Designing a nanobody against a toxin-antitoxin repressor

An aspartate on one helix of this target sat between two arginines of the starting nanobody, forming a salt bridge with each. The target was an alphaproteobacterial protein annotated as the cytotoxic translational repressor of a toxin-antitoxin stability system. All structures and outcomes here were computed rather than measured, so every effect on binding is a prediction.

Target sequence: MHTVIETPAYLASAKDENVTEEERNEIVSFLASNPDAGDIMAGTGGARKLRFGGRGKGKSGGYRIITFYADEDIPVFLLDIYRKDTQANLSKAERNELRKILTALPQAWRESVSKQVKKLRSRK

Starting nanobody: DVQLQASGGGSVQAGGSLRLSCVASQNISNFARLGWYRQVPGSQRERVALISTFLTQYAGSVEGRFTISRDNAKNSIYLQMNNLKPEDSAVYYCRASNKDYYWGQGTQVTVSS

The two are predicted to dock like this:
């Protein structure tokens, strides 16, 4: 079981795509057990595209979910979600920005955890 | 409070081009989703193009003809519409969202044969 983090960007997209709370819970549960699911998106610094759902999910069905999972000590990050019947593309600028963010994310997360542990040990 | 001001609509002949602009009252990098929607009278608004944090999406009917873009320095998003068809005639709305969403006023696009 791995920690799964629904980023603010993911939550905004899920709301706009009318992803139900039940569907969100199913996605989190699946990725907690299958953190490396989906296909690596070349040039993004390790983002993955996962196909999810399809049966009984409106007229077009399923979703595509953009995730990031770098290492065993790093949560799975849910970055974006969209319906399977749309063409999703990254511009050169968006691809470069995503690569910069994701390349730096593991260290930033490890540093943040270290700071929170220090704060807890120094309080009450 | 966020204000969005859409402009650039007009009348063109089929095959023509238009560029829509939408200026926001605050920094557009604060929004997770920026998009253009259109509405024909009697129908629901439909998504035409969308920039999310990581992806750009298009409706199938406009793919290859329309291009959404952004300029953070000008707090603006754009829709370049090429090879326009009469079926593209509609009121076009820009939209920005995070947890809440905001609509611009519409700008009319009319394409004649």
């Amino acid at each position: 079981m791995h920690t799964v983090i629904e980023t603010p960007a993911y939550l905004a997209s899920a709301k706009d795509e009318n992803v139900t709370e039940e569907e969100r819970n199913e996605i989190v549960s699946f990725l907690a057990s299958n953190p490396d699911a989906g296909d690596i998106m070349a040039g993004t610094g390790g983002a993955r595209k996962l196909r999810f759902g399809g049966r009984g999910k409106g007229k077009s069905g399923g979703y595509r979910i953009i995730t990031f999972y770098a290492d065993e000590d790093i949560p799975v990050f849910l970055l974006d979600i969209y319906r399977k019947d749309t063409q999703a593309n990254l511009s050169k600028a968006e691809r470069n920005e995503l690569r910069k963010i994701l390349t730096a994310l593991p260290q930033a997360w490890r540093e943040s955890v270290s700071k929170q542990v220090k704060k807890l040990r120094s309080r009450k | 409070d966020v204000q969005l001001q859409a402009s650039g609509g007009g009348s063109v002949q089929a095959g023509g081009s238009l560029r829509l602009s939408c200026v926001a009252s605050q920094n557009i990098s604060n929004f997770a989703r920026l998009g253009w929607y259109r509405q024909v009278p009697g129908s629901q608004r439909e998504r035409v193009a969308l920039i999310s944090t990581f992806l750009t999406q298009y409706a199938g009917s406009v793919e290859g003809r329309f291009t959404i873009s952004r300029d953070n320095a000008k707090n603006s998003i754009y829709l370049q519409m090429n090879n326009l068809k009469p079926e593209d005639s509609a009121v076009y709305y820009c939209r920005a969202s995070n947890k809440d969403y905001y609509w611009g006023q519409g700008t009319q696009v009319t394409v004649s044969s």

Numbering runs sequentially along each chain, with no antibody scheme. That aspartate was target D16, and its partners were binder R33 and R95. Nearby, the binder's CDR2 lay across the target's strands. Every replacement was in the binder, and each mutant was built on and compared with the best design so far, called the reference.

1. The first mutant combined F54L in CDR2 with R95S in CDR3. F54 had rested against target L79 and L98, while R95 paired with target D16. The pair was predicted to reduce affinity sharply. No reliable binding pose emerged. Serine cannot preserve the salt bridge, a plausible cause, though the two replacements were not separated.

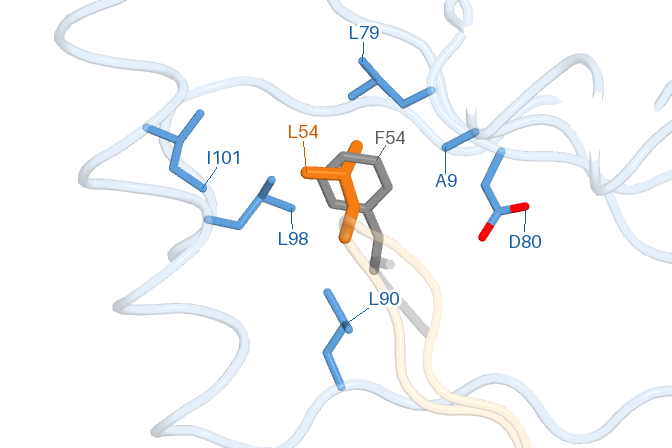
F54L near target L79, L98 and I101, with the old side chain gray, the new one orange and target residues blue. Dashes in these pictures mark polar contacts in a single prediction; only those that persist from model to model count as bonds in the text.

2. S52P and T56S both changed CDR2. S52 had hydrogen-bonded to target D80, while T56 bonded to target E94 and, backbone to backbone, to N89. Predicted binding came out weaker than for the reference. The model found no convincing pose. Proline lacks serine's hydroxyl and restricts the backbone, making it the likelier culprit.

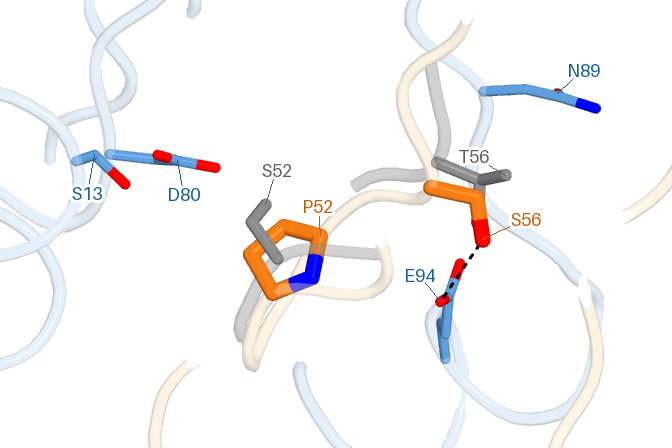
S52P and T56S near target D80, N89 and E94.

3. F54M and R95N again replaced the ring against target L79 and L98 and the arginine paired with target D16. With these in place, predicted binding fell steeply. The pose was uncertain. Like the first mutant, this one removed both an aromatic ring and a positive charge, so either loss could have mattered.

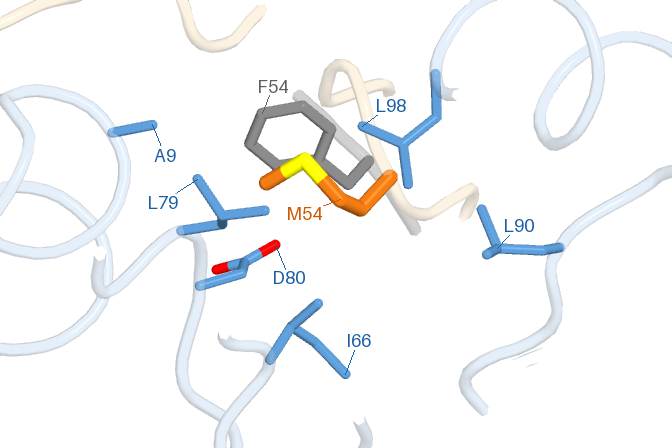
F54M near target I66, L79 and L98.

4. A32F in CDR1 came with K99T in CDR3. A32 had only grazed target A9 and A12, and K99 made a backbone hydrogen bond to target K15. The computed verdict was a gain, and this mutant became the reference. F32 lay against target P8, A9 and A12, while T99 kept the backbone bond. Those small helix residues offer a nonpolar surface that a ring can cover, which probably helped, although K99T may have contributed.

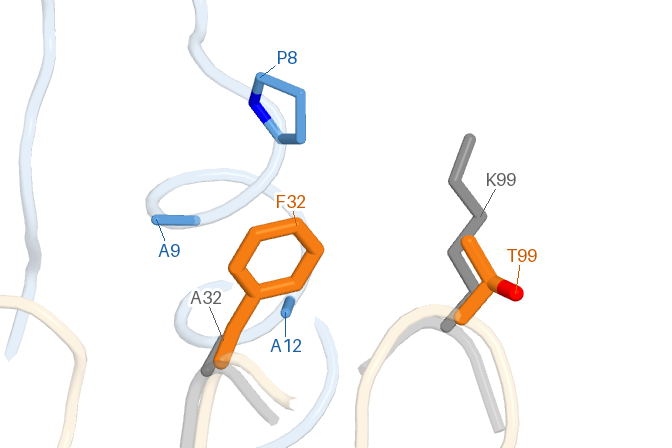
A32F and K99T, with target P8, A9 and A12.

5. Q57L replaced a CDR2 glutamine that touched target T86 and A88. It was predicted to be neutral for affinity, and the reference stayed. L57 kept both contacts and added target Y82. Elsewhere, binder Y58 reached target N89, and binder R33 gained a bond to the backbone of target I81 but lost touch with A12. The added contacts brought no clear benefit.

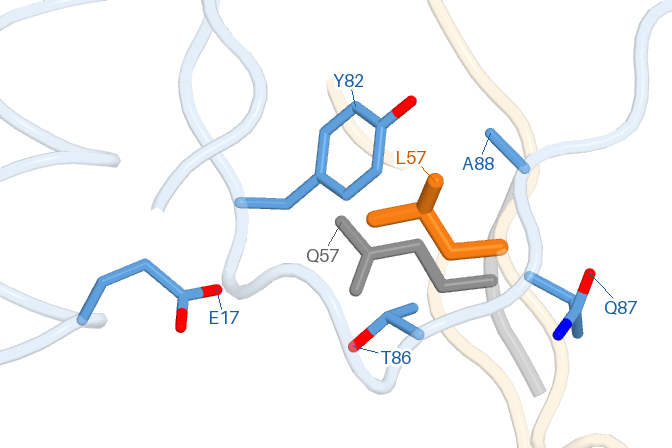
Q57L near target Y82, T86 and A88.

6. R95H changed only the CDR3 arginine that formed a salt bridge with target D16. Modelled binding came out weaker than for the reference. H95 made a hydrogen bond to D16, and binder Y101 gained contacts with the same aspartate. Histidine is shorter and usually uncharged, so the result suggested that this position needs a true charge pair.

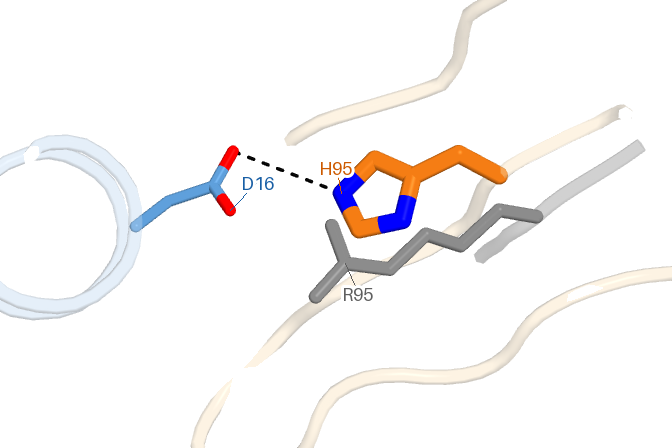
R95H beside target D16.

7. S97L replaced a CDR3 serine that had just brushed target D16. With leucine in place, predicted binding rose greatly, and the mutant became the reference. L97 packed against target A12 and D16. Binder R47, in the framework, gained a salt bridge to D16, and binder Y101 also settled against it, while binder R33 lost contact with A12. Leucine probably filled a gap beside the helix, and may have strengthened the charge pairs by shielding them from water.

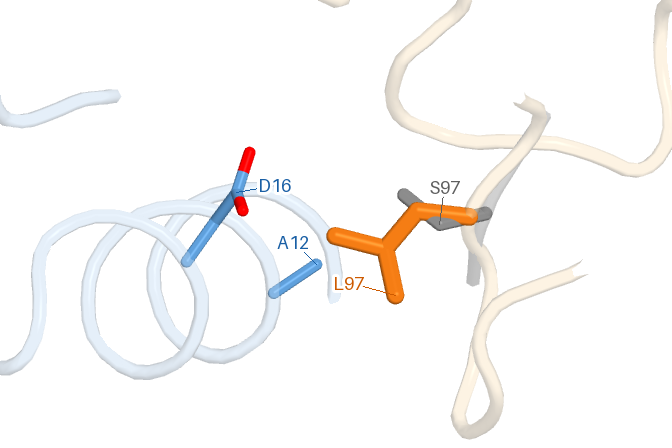
S97L beside target A12 and D16.

8. F54R was paired with D100W in CDR3. F54 had packed against target L79 and L98, whereas D100 had no lasting target contact. The computed verdict was a heavy loss. No dependable pose was found. Putting a charge among leucines would be costly, though the bulky tryptophan might also have disturbed CDR3.

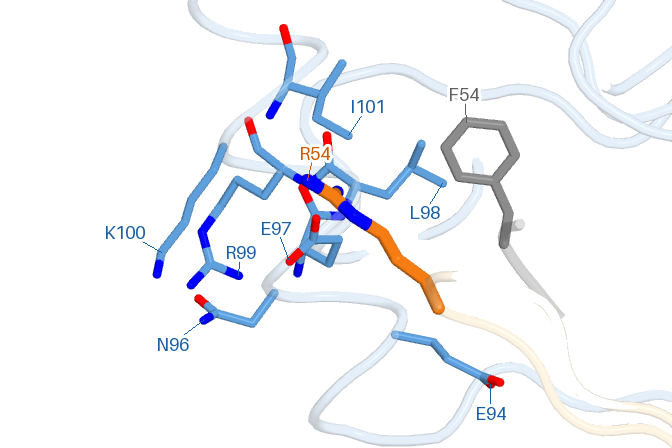
F54R laid onto the reference pose, near target E94, L98 and I101.

9. F54V and L55P replaced neighbouring hydrophobic residues in CDR2. F54 had touched target L79 and L98, and L55 touched target Y82 and L90. The pair was predicted to cut affinity severely. The model could not place the binder with confidence. Proline may have sacrificed leucine's packing and distorted the backbone just before its bond to target N89, but it was not tried alone.

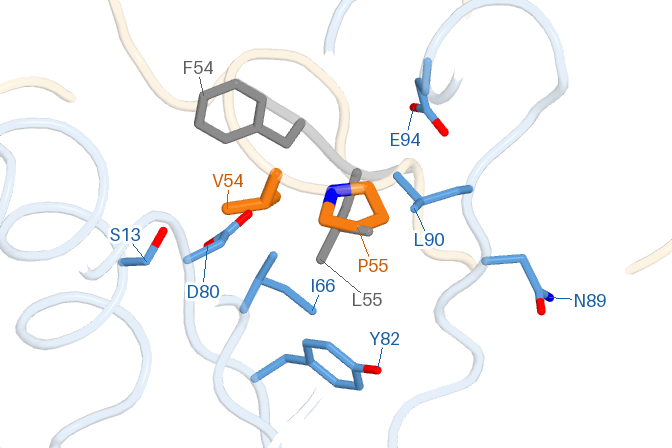
F54V and L55P laid onto the reference pose, near target I66, Y82 and L90.

10. D100Y and Y101Q changed CDR3. D100 had no steady partner, while Y101 lay against target K15 and D16 and hydrogen-bonded to D16. Predicted binding came out below that of the reference. Neither new residue held a contact with the target. Losing Y101 was the simplest explanation, and a tyrosine one position earlier did not take over its role.

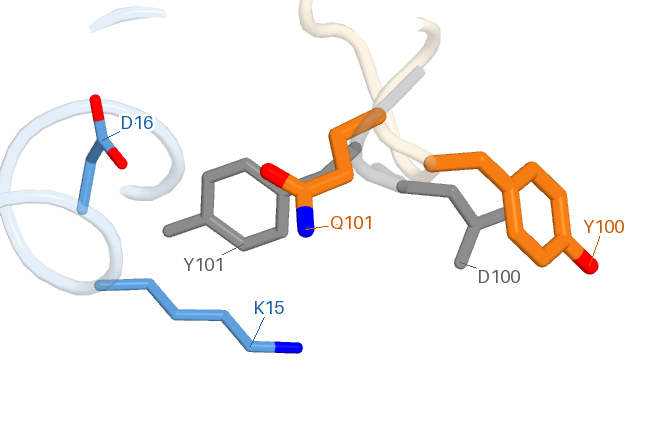
D100Y and Y101Q near target K15 and D16.

11. Q57Y and Y58N changed CDR2, where Q57 touched target T86 and A88 and Y58 bonded backbone to backbone with target Q87. With both in place, predicted binding stayed level, so neither was kept. Y57 added target Y82, and N58 preserved the backbone bond, while binder Y101 lost its packing against target D16. A main-chain bond needs no particular side chain, which may explain the tolerance at position 58.

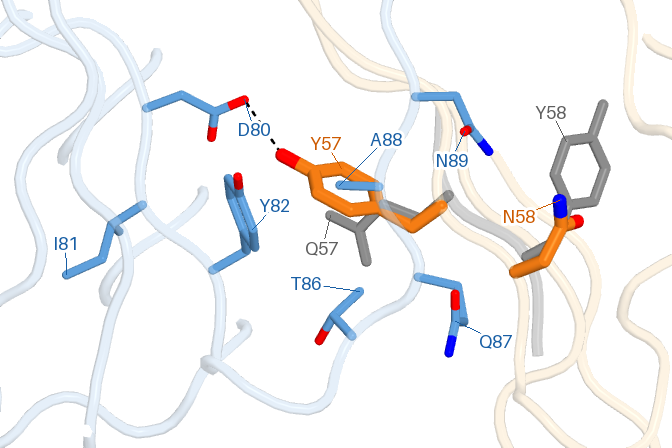
Q57Y and Y58N near target Y82, T86, Q87 and A88.

12. F54L returned, this time with Y101G. F54 had contacted target L79 and L98, and Y101 contacted target K15 and D16. The computed verdict was a loss. L54 still packed well, against target I66, L79, D80 and L98, but G101 scarcely reached K15. As in mutant 10, this pointed to the missing tyrosine, although neither mutant isolated it.

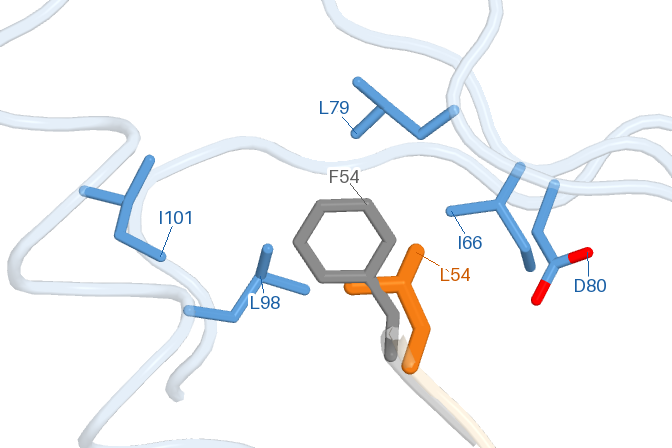
F54L near target I66, L79, D80 and L98.

13. F32M and R33T changed CDR1. F32 had covered target P8, A9 and A12, while R33 hydrogen-bonded to target S13 and formed salt bridges with D16 and E17. The pair was predicted to lower affinity drastically. No trustworthy pose remained. Threonine has neither the reach nor the charge to serve both acidic residues, and losing the ring may have added to the damage.

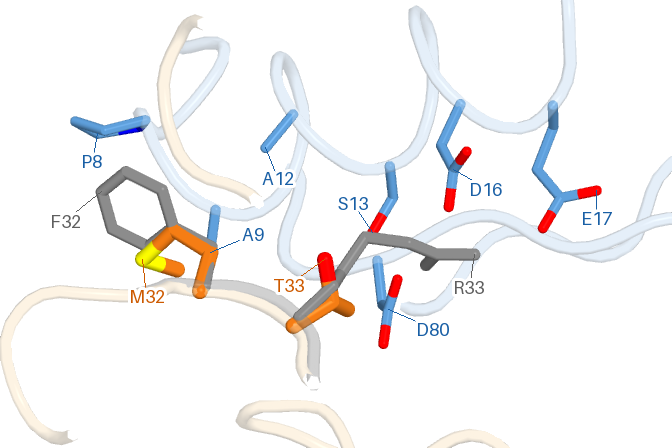
F32M and R33T laid onto the reference pose, near target A9, A12, D16 and E17.

14. T99I replaced the CDR3 threonine that made a backbone hydrogen bond to target K15. Modelled binding came out far weaker than for the reference. The pose became unreliable. The contacts did not explain this, since isoleucine could in principle make the same bond. Lysine and threonine had both been tolerated, so the loop may prefer a polar residue here.

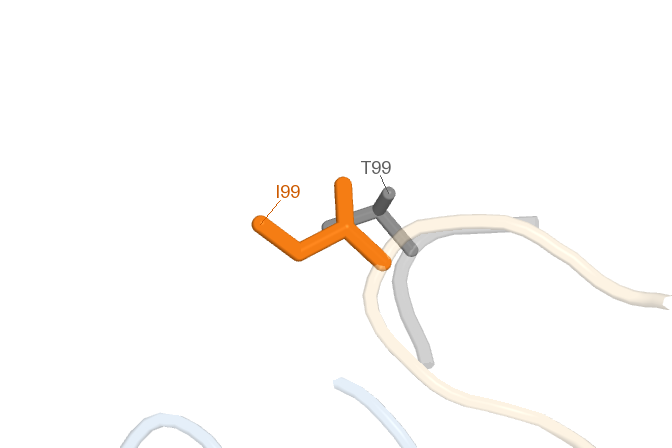
T99I laid onto the reference pose, with no target residue close enough to draw.

15. T56S and Q57L were tried together in CDR2. T56 had bonded to target E94 and the backbone of N89, and Q57 touched target T86 and A88. With both in place, predicted binding rose, and this became the reference. S56 kept the N89 bond but not the one to E94. L57 added target Y82, and binder L55 reached target I66, while binder Y101 lost its packing against target D16. CDR2 may have settled more snugly on the strands. Q57L alone had been neutral in an earlier reference, so neither replacement could take sole credit.

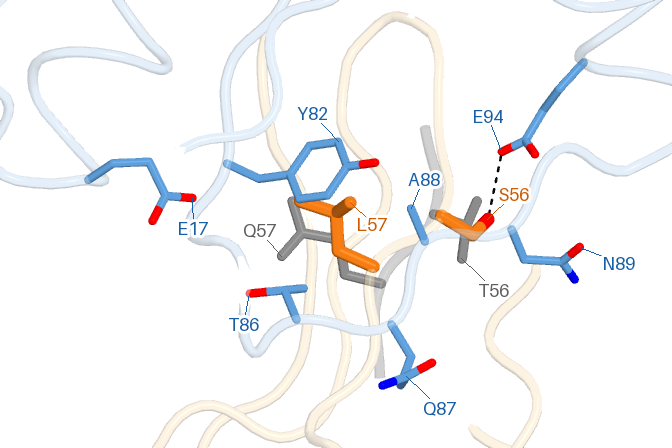
T56S and Q57L near target Y82, T86, A88 and N89.

16. R33H in CDR1 came with Y58Q in CDR2. R33 now formed salt bridges with target D16, E17 and D80 and bonded to S13 and the backbone of I81. Y58 bonded to the backbone of target Q87. The computed verdict was a large loss. Q58 kept that bond, but H33, despite hydrogen bonds to S13 and D16, made no salt bridges. Binder L55, E63 and L97 also lost contacts, while binder Y37 and Y101 gained some. The missing charge was the likely cause.

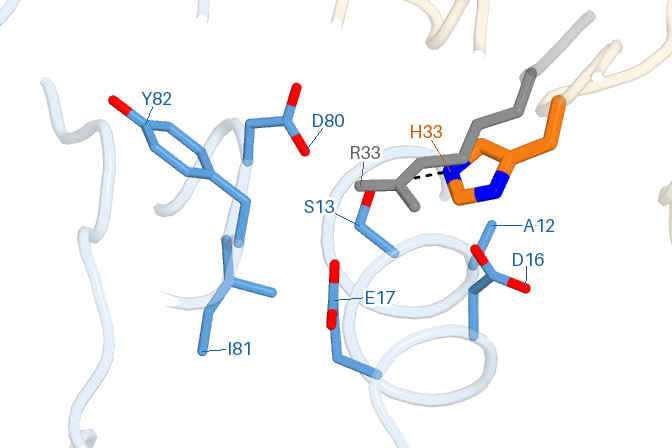
R33H near target S13, D16, E17 and D80.

17. I28L in CDR1 was paired with F54V in CDR2. I28 had no stable target contact, and F54 now lay against target L98 and I101. The pair was predicted to leave affinity about unchanged and was not kept. L28 made no steady contact either, while V54 packed against target I66, L79 and D80. A smaller hydrophobic residue apparently sufficed, which cast more suspicion on L55P in mutant 9.

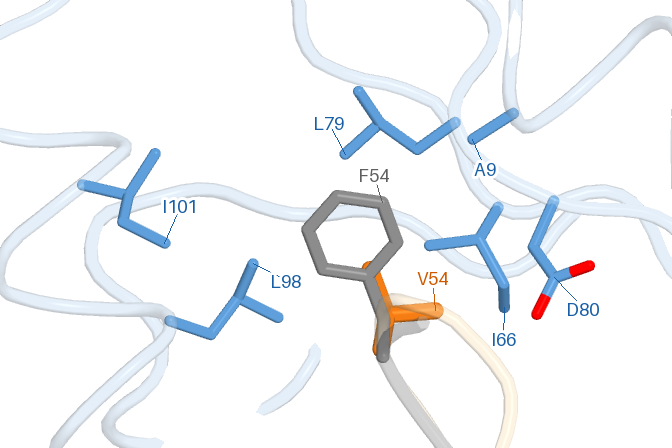
F54V near target I66, L79, D80 and L98.

The best design overall was mutant 15, carrying A32F, T56S, Q57L, S97L and K99T. It had a confidently modelled interface and was predicted to bind far better than the starting nanobody.

Final sequence: DVQLQASGGGSVQAGGSLRLSCVASQNISNFFRLGWYRQVPGSQRERVALISTFLSLYAGSVEGRFTISRDNAKNSIYLQMNNLKPEDSAVYYCRALNTDYYWGQGTQVTVSS

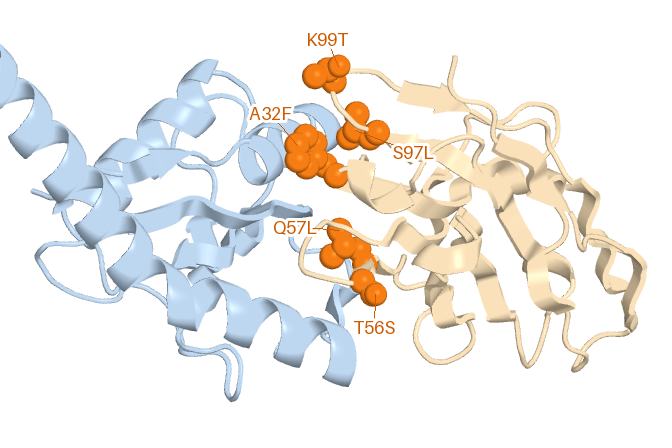
The final complex, with the target pale blue, the binder pale orange and side chains that differ from the start as orange spheres.

The predictions favored positive charge against the target's acidic cluster: binder R33 facing D16, E17 and D80, R47 facing D16 and E17, and R95 facing D16. Around that cluster they favored hydrophobic cover, most clearly leucine at binder position 97 against target A12 and D16, and probably phenylalanine at 32 over target P8, A9 and A12. Binder Y101, bonded to target D16, appeared worth keeping.

In CDR2, they favored a hydroxyl at 52 for target D80, a hydrophobic residue at 54, and leucines at 55 and 57 around target Y82. Positions 56 and 58 worked mainly through backbone bonds to target N89 and Q87. The changes to avoid were replacing R33 or R95 with uncharged residues, putting isoleucine at 99 and, on the less certain evidence of paired replacements, removing Y101, charging position 54 or placing proline at 52 or 55.